Interviewer: A tryptophan stands out at this site on an aminopeptidase from Gammaproteobacteria, among helix and loop residues that mix charge with hydrophobic surface.

The target sequence is: MEMINRKLYPELDLLLWDMHNTYVEPETAFRIYEERWRYVDKTKISESEERLIADLVKDFGGGIFMPA

The starting nanobody is: QVQLQESGGGLVQPGGSLRLSCAASGDVDSIETVGWYRQSPGKQRELVATISFGGHTRHVYSVKGRFTISRENAKNAWYLQMNSLKPEDTGVYYCHAKTFRGVQSWGQGTQVTVSS

Predicted complex (target, then binder):
Amino acid sequence: MEMINRKLYPELDLLLWDMHNTYVEPETAFRIYEERWRYVDKTKISESEERLIADLVKDFGGGIFMPA
Amino acid sequence: QVQLQESGGGLVQPGGSLRLSCAASGDVDSIETVGWYRQSPGKQRELVATISFGGHTRHVYSVKGRFTISRENAKNAWYLQMNSLKPEDTGVYYCHAKTFRGVQSWGQGTQVTVSS
Repeated sequence: MEMINRKLYPELDLLLWDMHNTYVEPETAFRIYEERWRYVDKTKISESEERLIADLVKDFGGGIFMPA
Repeated sequence: QVQLQESGGGLVQPGGSLRLSCAASGDVDSIETVGWYRQSPGKQRELVATISFGGHTRHVYSVKGRFTISRENAKNAWYLQMNSLKPEDTGVYYCHAKTFRGVQSWGQGTQVTVSS
């Protein structure tokens, strides 16, 4: 899975408040989504961002999404 | 594996309301999308509404504005609020789950009958 441009994914971009890089490793993005899911605005998440997360769950979560 | 159990069906007059519930057990953290399907006698099972793990909902045109799919965050439960019911909505309603790996599970169904 390619490096992720955080600017394409508004919720991920907000969750990366302590990082400066525009491109983020996919596994890092997956861990951030799981660890910081409580801060995601589920009323605003796009279909493209949901697709990204589903792909990350398959690639790094073994098909399991376990948000904190 | 994911197990699903529907409840809340019944007999209601046209214009009335019902709320269907779907409870999931088993590998519930594997669920990507939950949907409601319905089947009228002599017809194929058809999609009614879906809700994704991120809360994104879709409703088919014939129920849009009348039915609302939702999720109870603290429980592994989903609902279909059905308002302004019509005789055409009569059928067996099934809860459906698809996992992130594409495995599908179905409930046993709950009967909804809309009749004067």

How do they meet?

Designer: Binder F53, in CDR2, rests against that tryptophan, W37, and target E50, I53 and F65. CDR2 also reaches target E47, while CDR1 and CDR3 meet the target loop from G62 to M66. Numbering is sequential along each chain. The structures are predicted, and every binding outcome is computed from them rather than measured.

Interviewer: Tighter or looser binding after F100->L in the binder?

Designer: Much looser, by prediction. In CDR3, F100 lies against target A54, V57, G63 and F65, and the leucine mutant has no reliable pose. A smaller, branched side chain probably cannot cover that patch as a flat ring does.

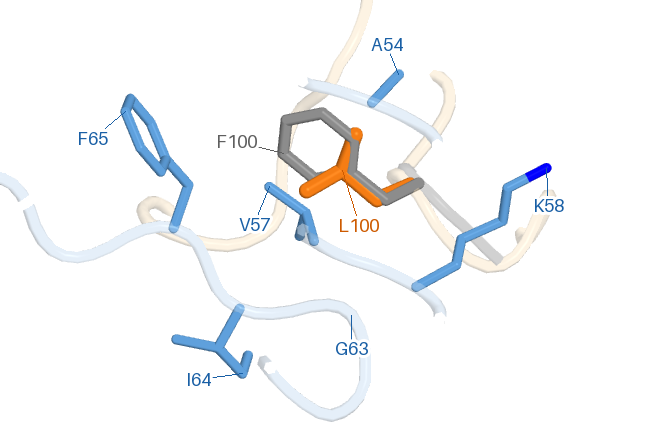
F100->L on the parent pose, with the old side chain gray, the new one orange, and target residues including A54, V57 and F65 blue. Here and below, any dashes link polar atoms that lie close in one sampled model; the discussion ignores those that don't recur across predictions.

Interviewer: If the parent sequence acquires S30->R, which way does binding move?

Designer: Upward, the prediction says. In CDR1, serine only grazes target G63 and I64, whereas the longer arginine lies against I64 and hydrogen-bonds to the G62 backbone. Binder R101 gives up its own bond to that backbone. This mutant becomes the parent sequence.

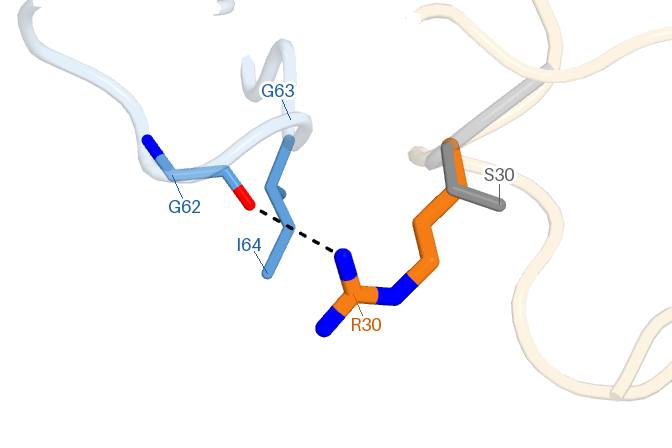
S30->R beside target G62, G63 and I64.

Interviewer: Classify H56->L as affinity-enhancing, affinity-reducing or neutral.

Designer: Strongly affinity-reducing, as modelled. H56 in CDR2 touches target E47 and hydrogen-bonds to it, which a leucine side chain cannot do. That bond may matter in this parent sequence, though the mutant yields no dependable structure to check.

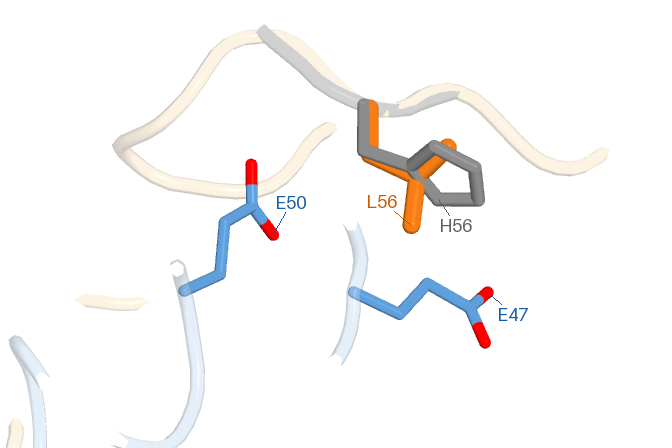
H56->L on the parent pose, near target E47 and E50.

Interviewer: Can you tell me whether F100->Y damages the interface?

Designer: Yes, predicted binding suffers badly, and the binder's placement becomes uncertain. Tyrosine keeps the ring but adds a hydroxyl, which may be hard to accommodate against the largely nonpolar patch around target V57 and F65.

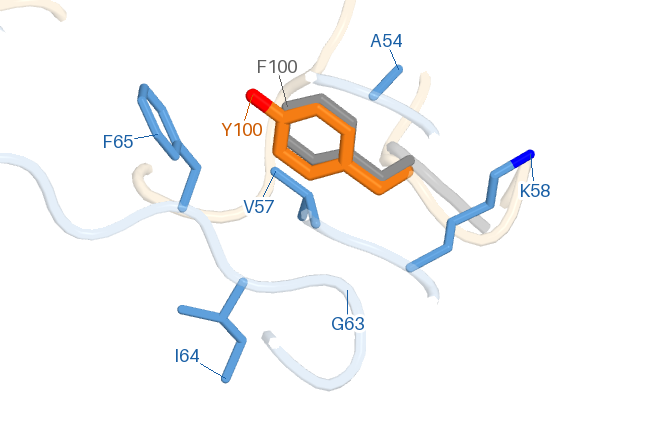
F100->Y on the parent pose, near target A54, V57 and F65.

Interviewer: Comment on whether R58->N with F100->L favors binding.

Designer: The pair heavily disfavors modelled binding, leaving no convincing pose. Neutral asparagine cannot replace the salt bridge from R58 in CDR2 to target E47. But F100->L is already damaging alone, so the cost of losing that bridge is unknown.

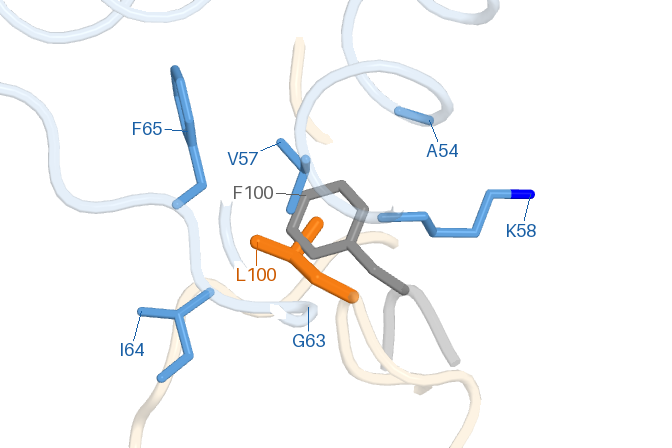
F100->L on the parent pose, near target V57, G63 and F65.

Interviewer: Tighter or looser after R30->H with G55->R?

Designer: Far looser is the prediction, with no settled pose. Histidine may be too short to reach the target G62 backbone. Binder G55, in CDR2, only brushes target K42 and E50, and arginine adds bulk and charge there. Either mutation could be responsible.

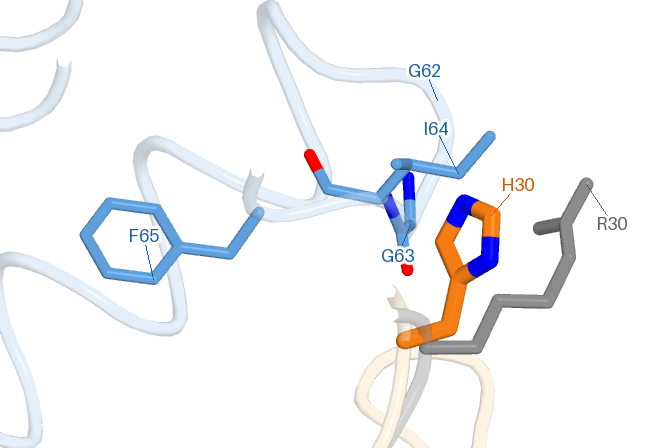
R30->H on the parent pose, near target G62 and I64.

Interviewer: Suppose the parent sequence acquires R101->F. Where does binding go?

Designer: Sharply upward, as computed. R101 in CDR3 now only skims target K58, G62 and G63, while phenylalanine settles against them. A flat ring plausibly suits the exposed glycine backbone and the hydrocarbon stem of the lysine. F101 joins R30 in the parent sequence.

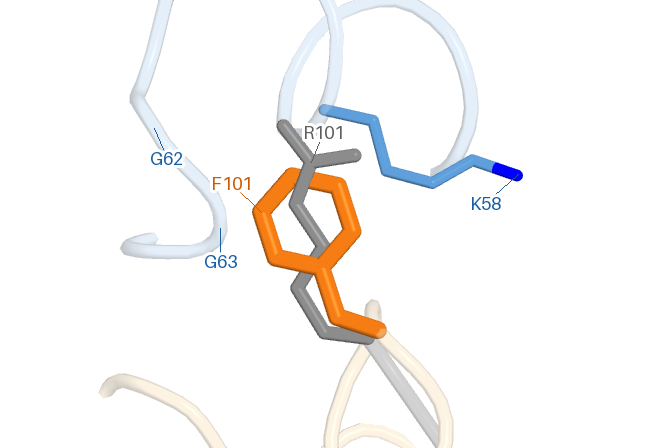
R101->F beside target K58, G62 and G63.

Interviewer: How would you classify D29->S with F100->Y?

Designer: Severely affinity-reducing in the prediction, with no trustworthy pose. D29 in CDR1 touches target M66 and makes a backbone-to-backbone hydrogen bond with target F65, which serine could in principle keep. F100->Y, harmful by itself, may be explanation enough.

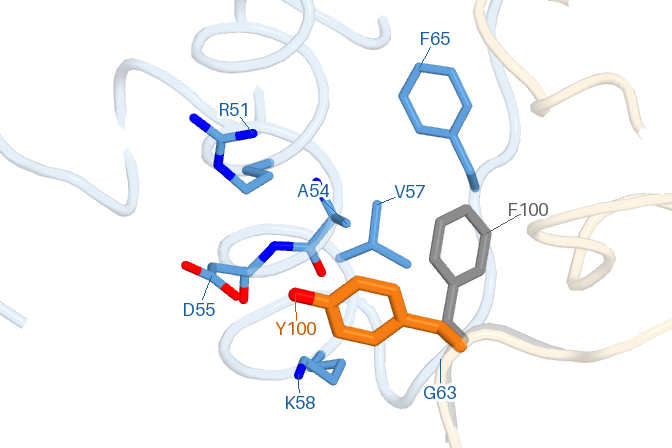
F100->Y on the parent pose, near target A54, V57, K58 and F65.

Interviewer: Does D29->Y with G54->A damage the interface?

Designer: No, binding is expected to benefit, and both mutations carry forward. Y29 keeps the backbone bond to target F65 and the contact with M66. In CDR2, binder position 54 trades a backbone hydrogen bond to target E50 for packing against W37, I45 and E50. The added methyl may fill a small hollow, but neither mutation appears alone.

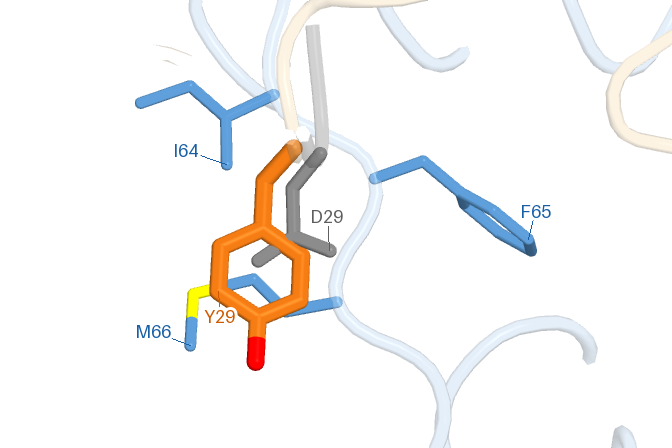
D29->Y beside target I64, F65 and M66.

Interviewer: Does Q104->S favor or disfavor binding?

Designer: Neither; predicted binding is about the same. Neither side chain at this CDR3 position keeps steady contact with the target. Binder A54 loses touch with target I45 at no evident cost, and the parent sequence retains Q104.

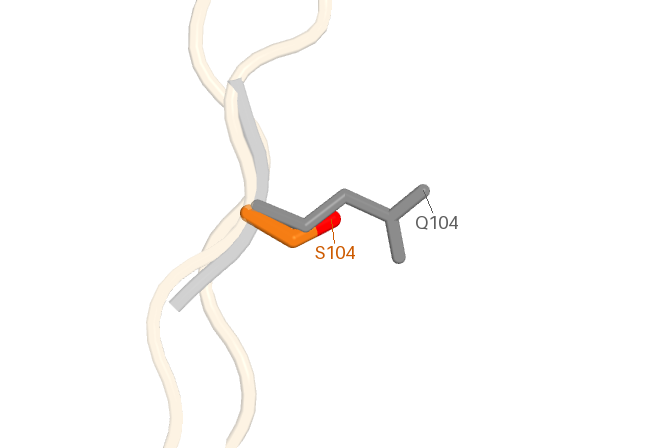
Q104->S, with no target residue close enough to draw.

Interviewer: Tighter or looser after E32->R, H56->L and K98->E together?

Designer: Tighter, as modelled, and all three enter the parent sequence. In CDR1, E32 hardly reaches target A54, while R32 rests on it and forms a salt bridge with target E50. L56 lies against target E47, and position 98 in CDR3 has no steady contact either way. Binder S52 and F53 also gain packing against target E50 and A54, respectively.

Replacing an acid with a base near E50 plausibly helps, though the credit cannot be divided. H56->L may be tolerated now because H56 had only a glancing contact left with E47, or because its companions compensate.

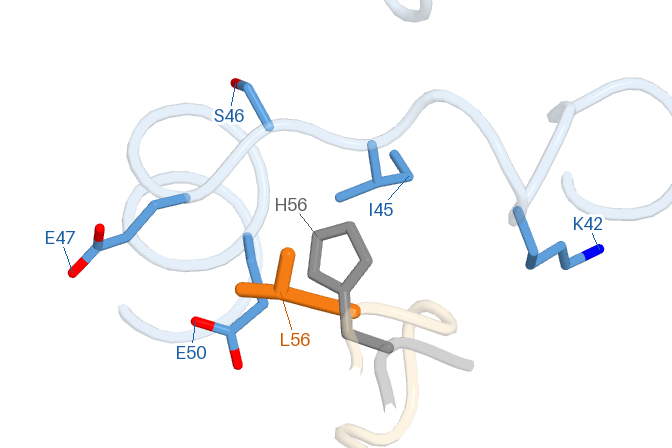
H56->L beside target K42, I45, E47 and E50.

Interviewer: If the parent sequence takes on Y29->S, T33->Y and F53->D, which way does binding move?

Designer: Steeply downward, by prediction, with no credible pose. F53 nestles among target W37, E50, I53, A54 and F65, so aspartate would put a negative charge in a mostly hydrophobic spot beside a glutamate. That is a likely cause, though shrinking Y29 beside target M66 or enlarging T33, a CDR1 residue without steady contact, could contribute.

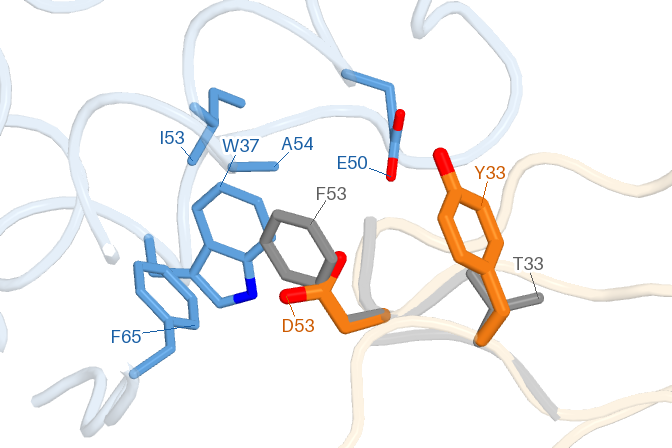
F53->D and T33->Y on the parent pose, near target W37, E50 and F65.

Interviewer: Is L56->N affinity-enhancing, affinity-reducing or neutral?

Designer: Affinity-reducing, as computed. Leucine's packing against target E47 gives way to a hydrogen bond with E50. Binder A54 also gains contact with E50, but R32 loses its salt bridge to that glutamate, S52 its packing there, and F53 its contact with target W37. The new bond seems to cost more than it brings.

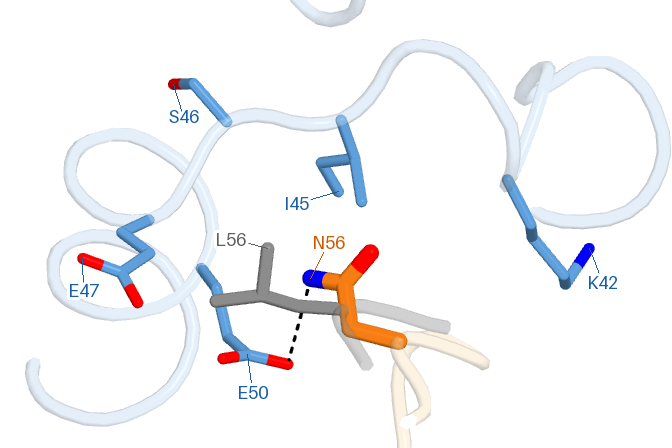
L56->N beside target E47 and E50.

Interviewer: Would F53->Y with G55->K damage the interface?

Designer: Yes, expected binding suffers greatly, and no reliable arrangement emerges. The hydroxyl may crowd the spot F53 occupies by target W37, I53 and F65, while lysine brings positive charge near target K42, which G55 only grazes. Their effects cannot be separated.

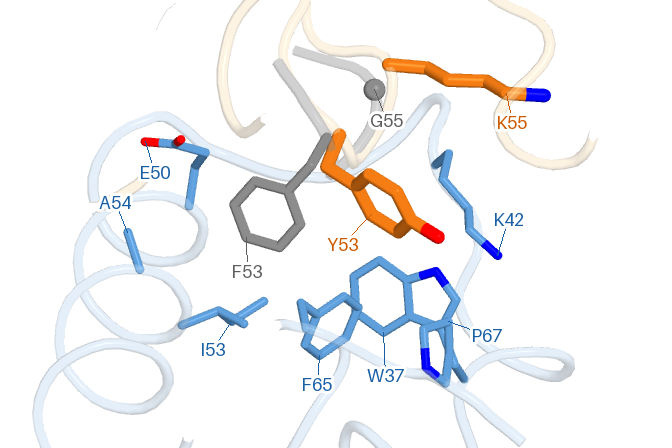
F53->Y and G55->K on the parent pose, near target W37, K42 and F65.

Interviewer: Comment on how F53->I with F100->W affects binding.

Designer: It strongly disfavors predicted binding, and the pose is unresolved. Both phenylalanines touch target A54 and F65. Isoleucine may underfill one space while tryptophan overfills the other, but either could dominate.

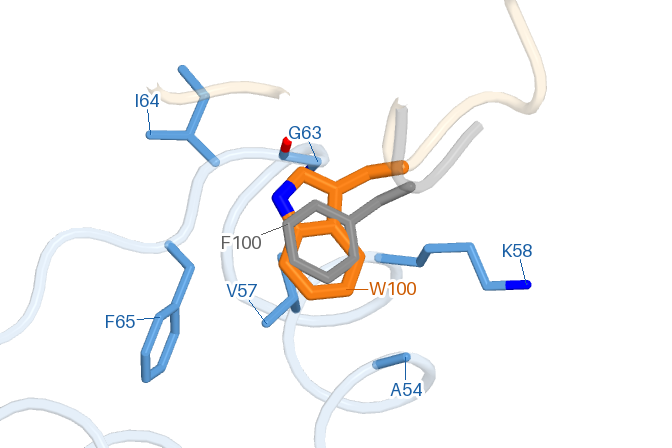
F100->W on the parent pose, near target A54, V57 and F65.

Interviewer: Tighter or looser after G55->L, L56->A and F101->M?

Designer: Much looser, as modelled. L55 finds no steady partner, A56 loses leucine's contact with target E47, and M101 keeps target K58 and G63 but not G62. The R32 salt bridge and S52 packing at target E50 also go, as does the F53 contact with target A54. The losses are too widespread to assign to one mutation.

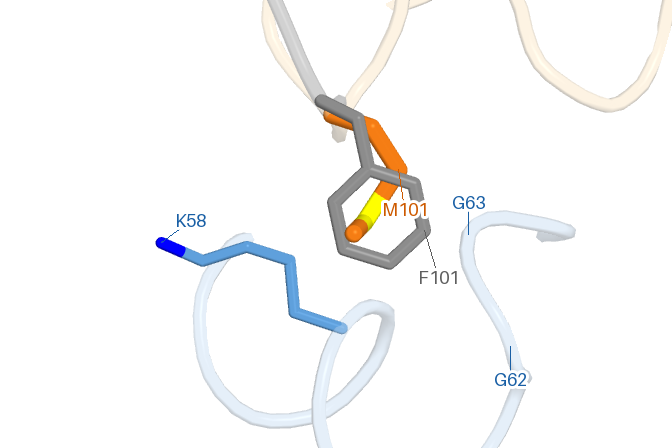
F101->M beside target K58, G62 and G63.

Interviewer: Imagine Y29->P, F53->V and F100->Y in the parent sequence. Where does binding move?

Designer: Far downward, in the prediction, with no dependable placement. Proline lacks an amide hydrogen and could disrupt the backbone bond to target F65, valine removes the ring beside target W37, and F100->Y is harmful even alone.

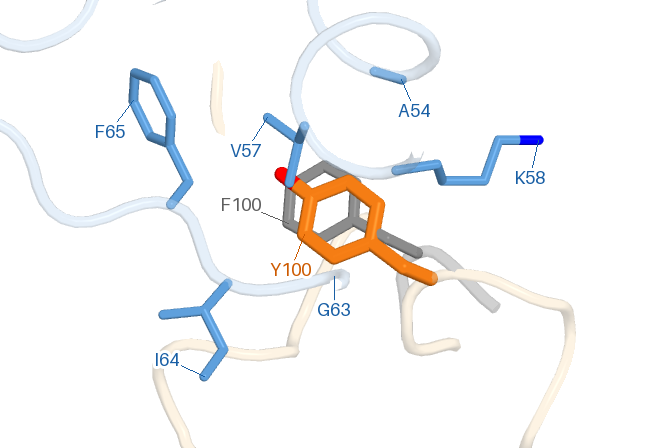
F100->Y on the parent pose, near target V57, G63 and F65.

Interviewer: Classify the R30->D mutant.

Designer: Strongly affinity-reducing, by prediction. Arginine's bond to the target G62 backbone and its packing against I64 vanish, and binder R32 slips off target A54. Aspartate is short and cannot donate a hydrogen bond to a backbone carbonyl, which probably explains why it finds no steady contact.

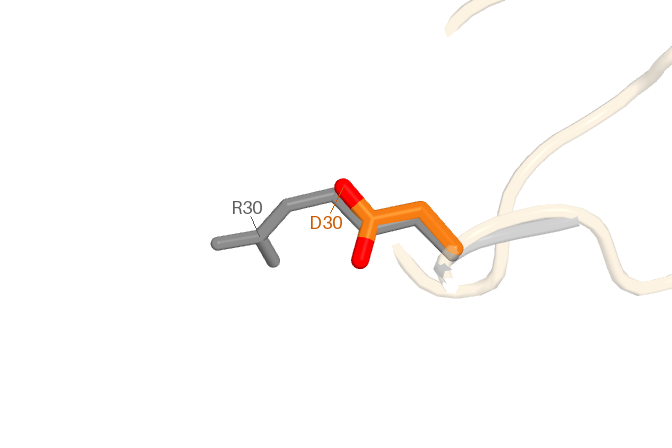
R30->D with the old binder laid onto the new pose and no target residue close enough to draw.

Interviewer: Does the binder mutation A54->W damage the interface?

Designer: Yes, computed binding suffers severely, and the pose becomes uncertain. Alanine fits against target W37 and I45, in a space that seems to admit glycine or a methyl group but not an indole ring.

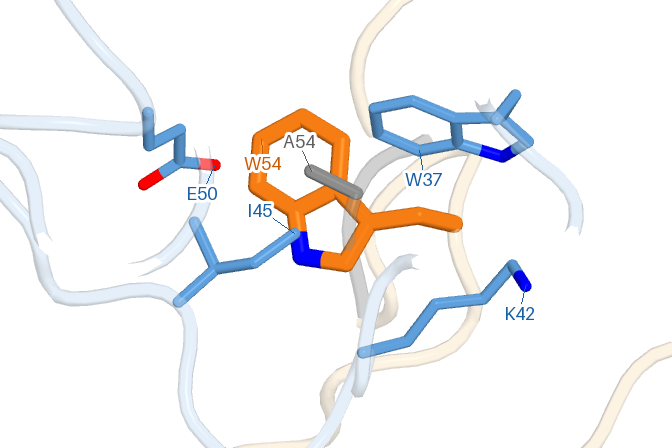
Binder A54->W beside target W37, K42, I45 and E50.

Interviewer: Which design comes out best overall?

Designer: The one carrying D29->Y, S30->R, E32->R, G54->A, H56->L, K98->E and R101->F. It is predicted to bind far better than the start, with a confidently modelled interface.

Its sequence is: QVQLQESGGGLVQPGGSLRLSCAASGDVYRIRTVGWYRQSPGKQRELVATISFAGLTRHVYSVKGRFTISRENAKNAWYLQMNSLKPEDTGVYYCHAETFFGVQSWGQGTQVTVSS

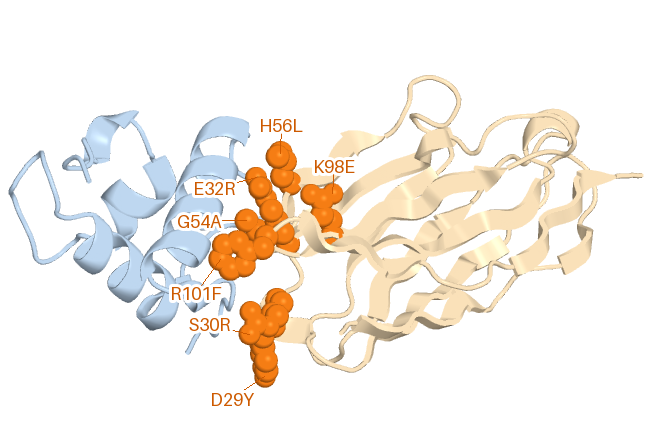
The final complex, with the target pale blue, the binder pale orange, and side chains that differ from the start as orange spheres.

Interviewer: What does this target want from a binder?

Designer: The predictions favor a core of phenylalanines: binder F53 against target W37, I53 and F65, F100 against A54, V57 and F65, and F101 over K58, G62 and G63. Around it, they favor arginines, with binder R30 reaching the target G62 backbone, and R32 and R58 pairing with target E50 and E47, although neither salt bridge is tested alone. They also favor a backbone bond from binder position 29 to target F65, a small residue at binder 54, and leucine at 56, which gains only in combination with other mutations.

They argue against leucine or tyrosine at binder 100, aspartate at 30, tryptophan at 54 and asparagine at 56. Replacing binder F53 or enlarging G55 also looks risky, though that evidence comes only from combined mutations.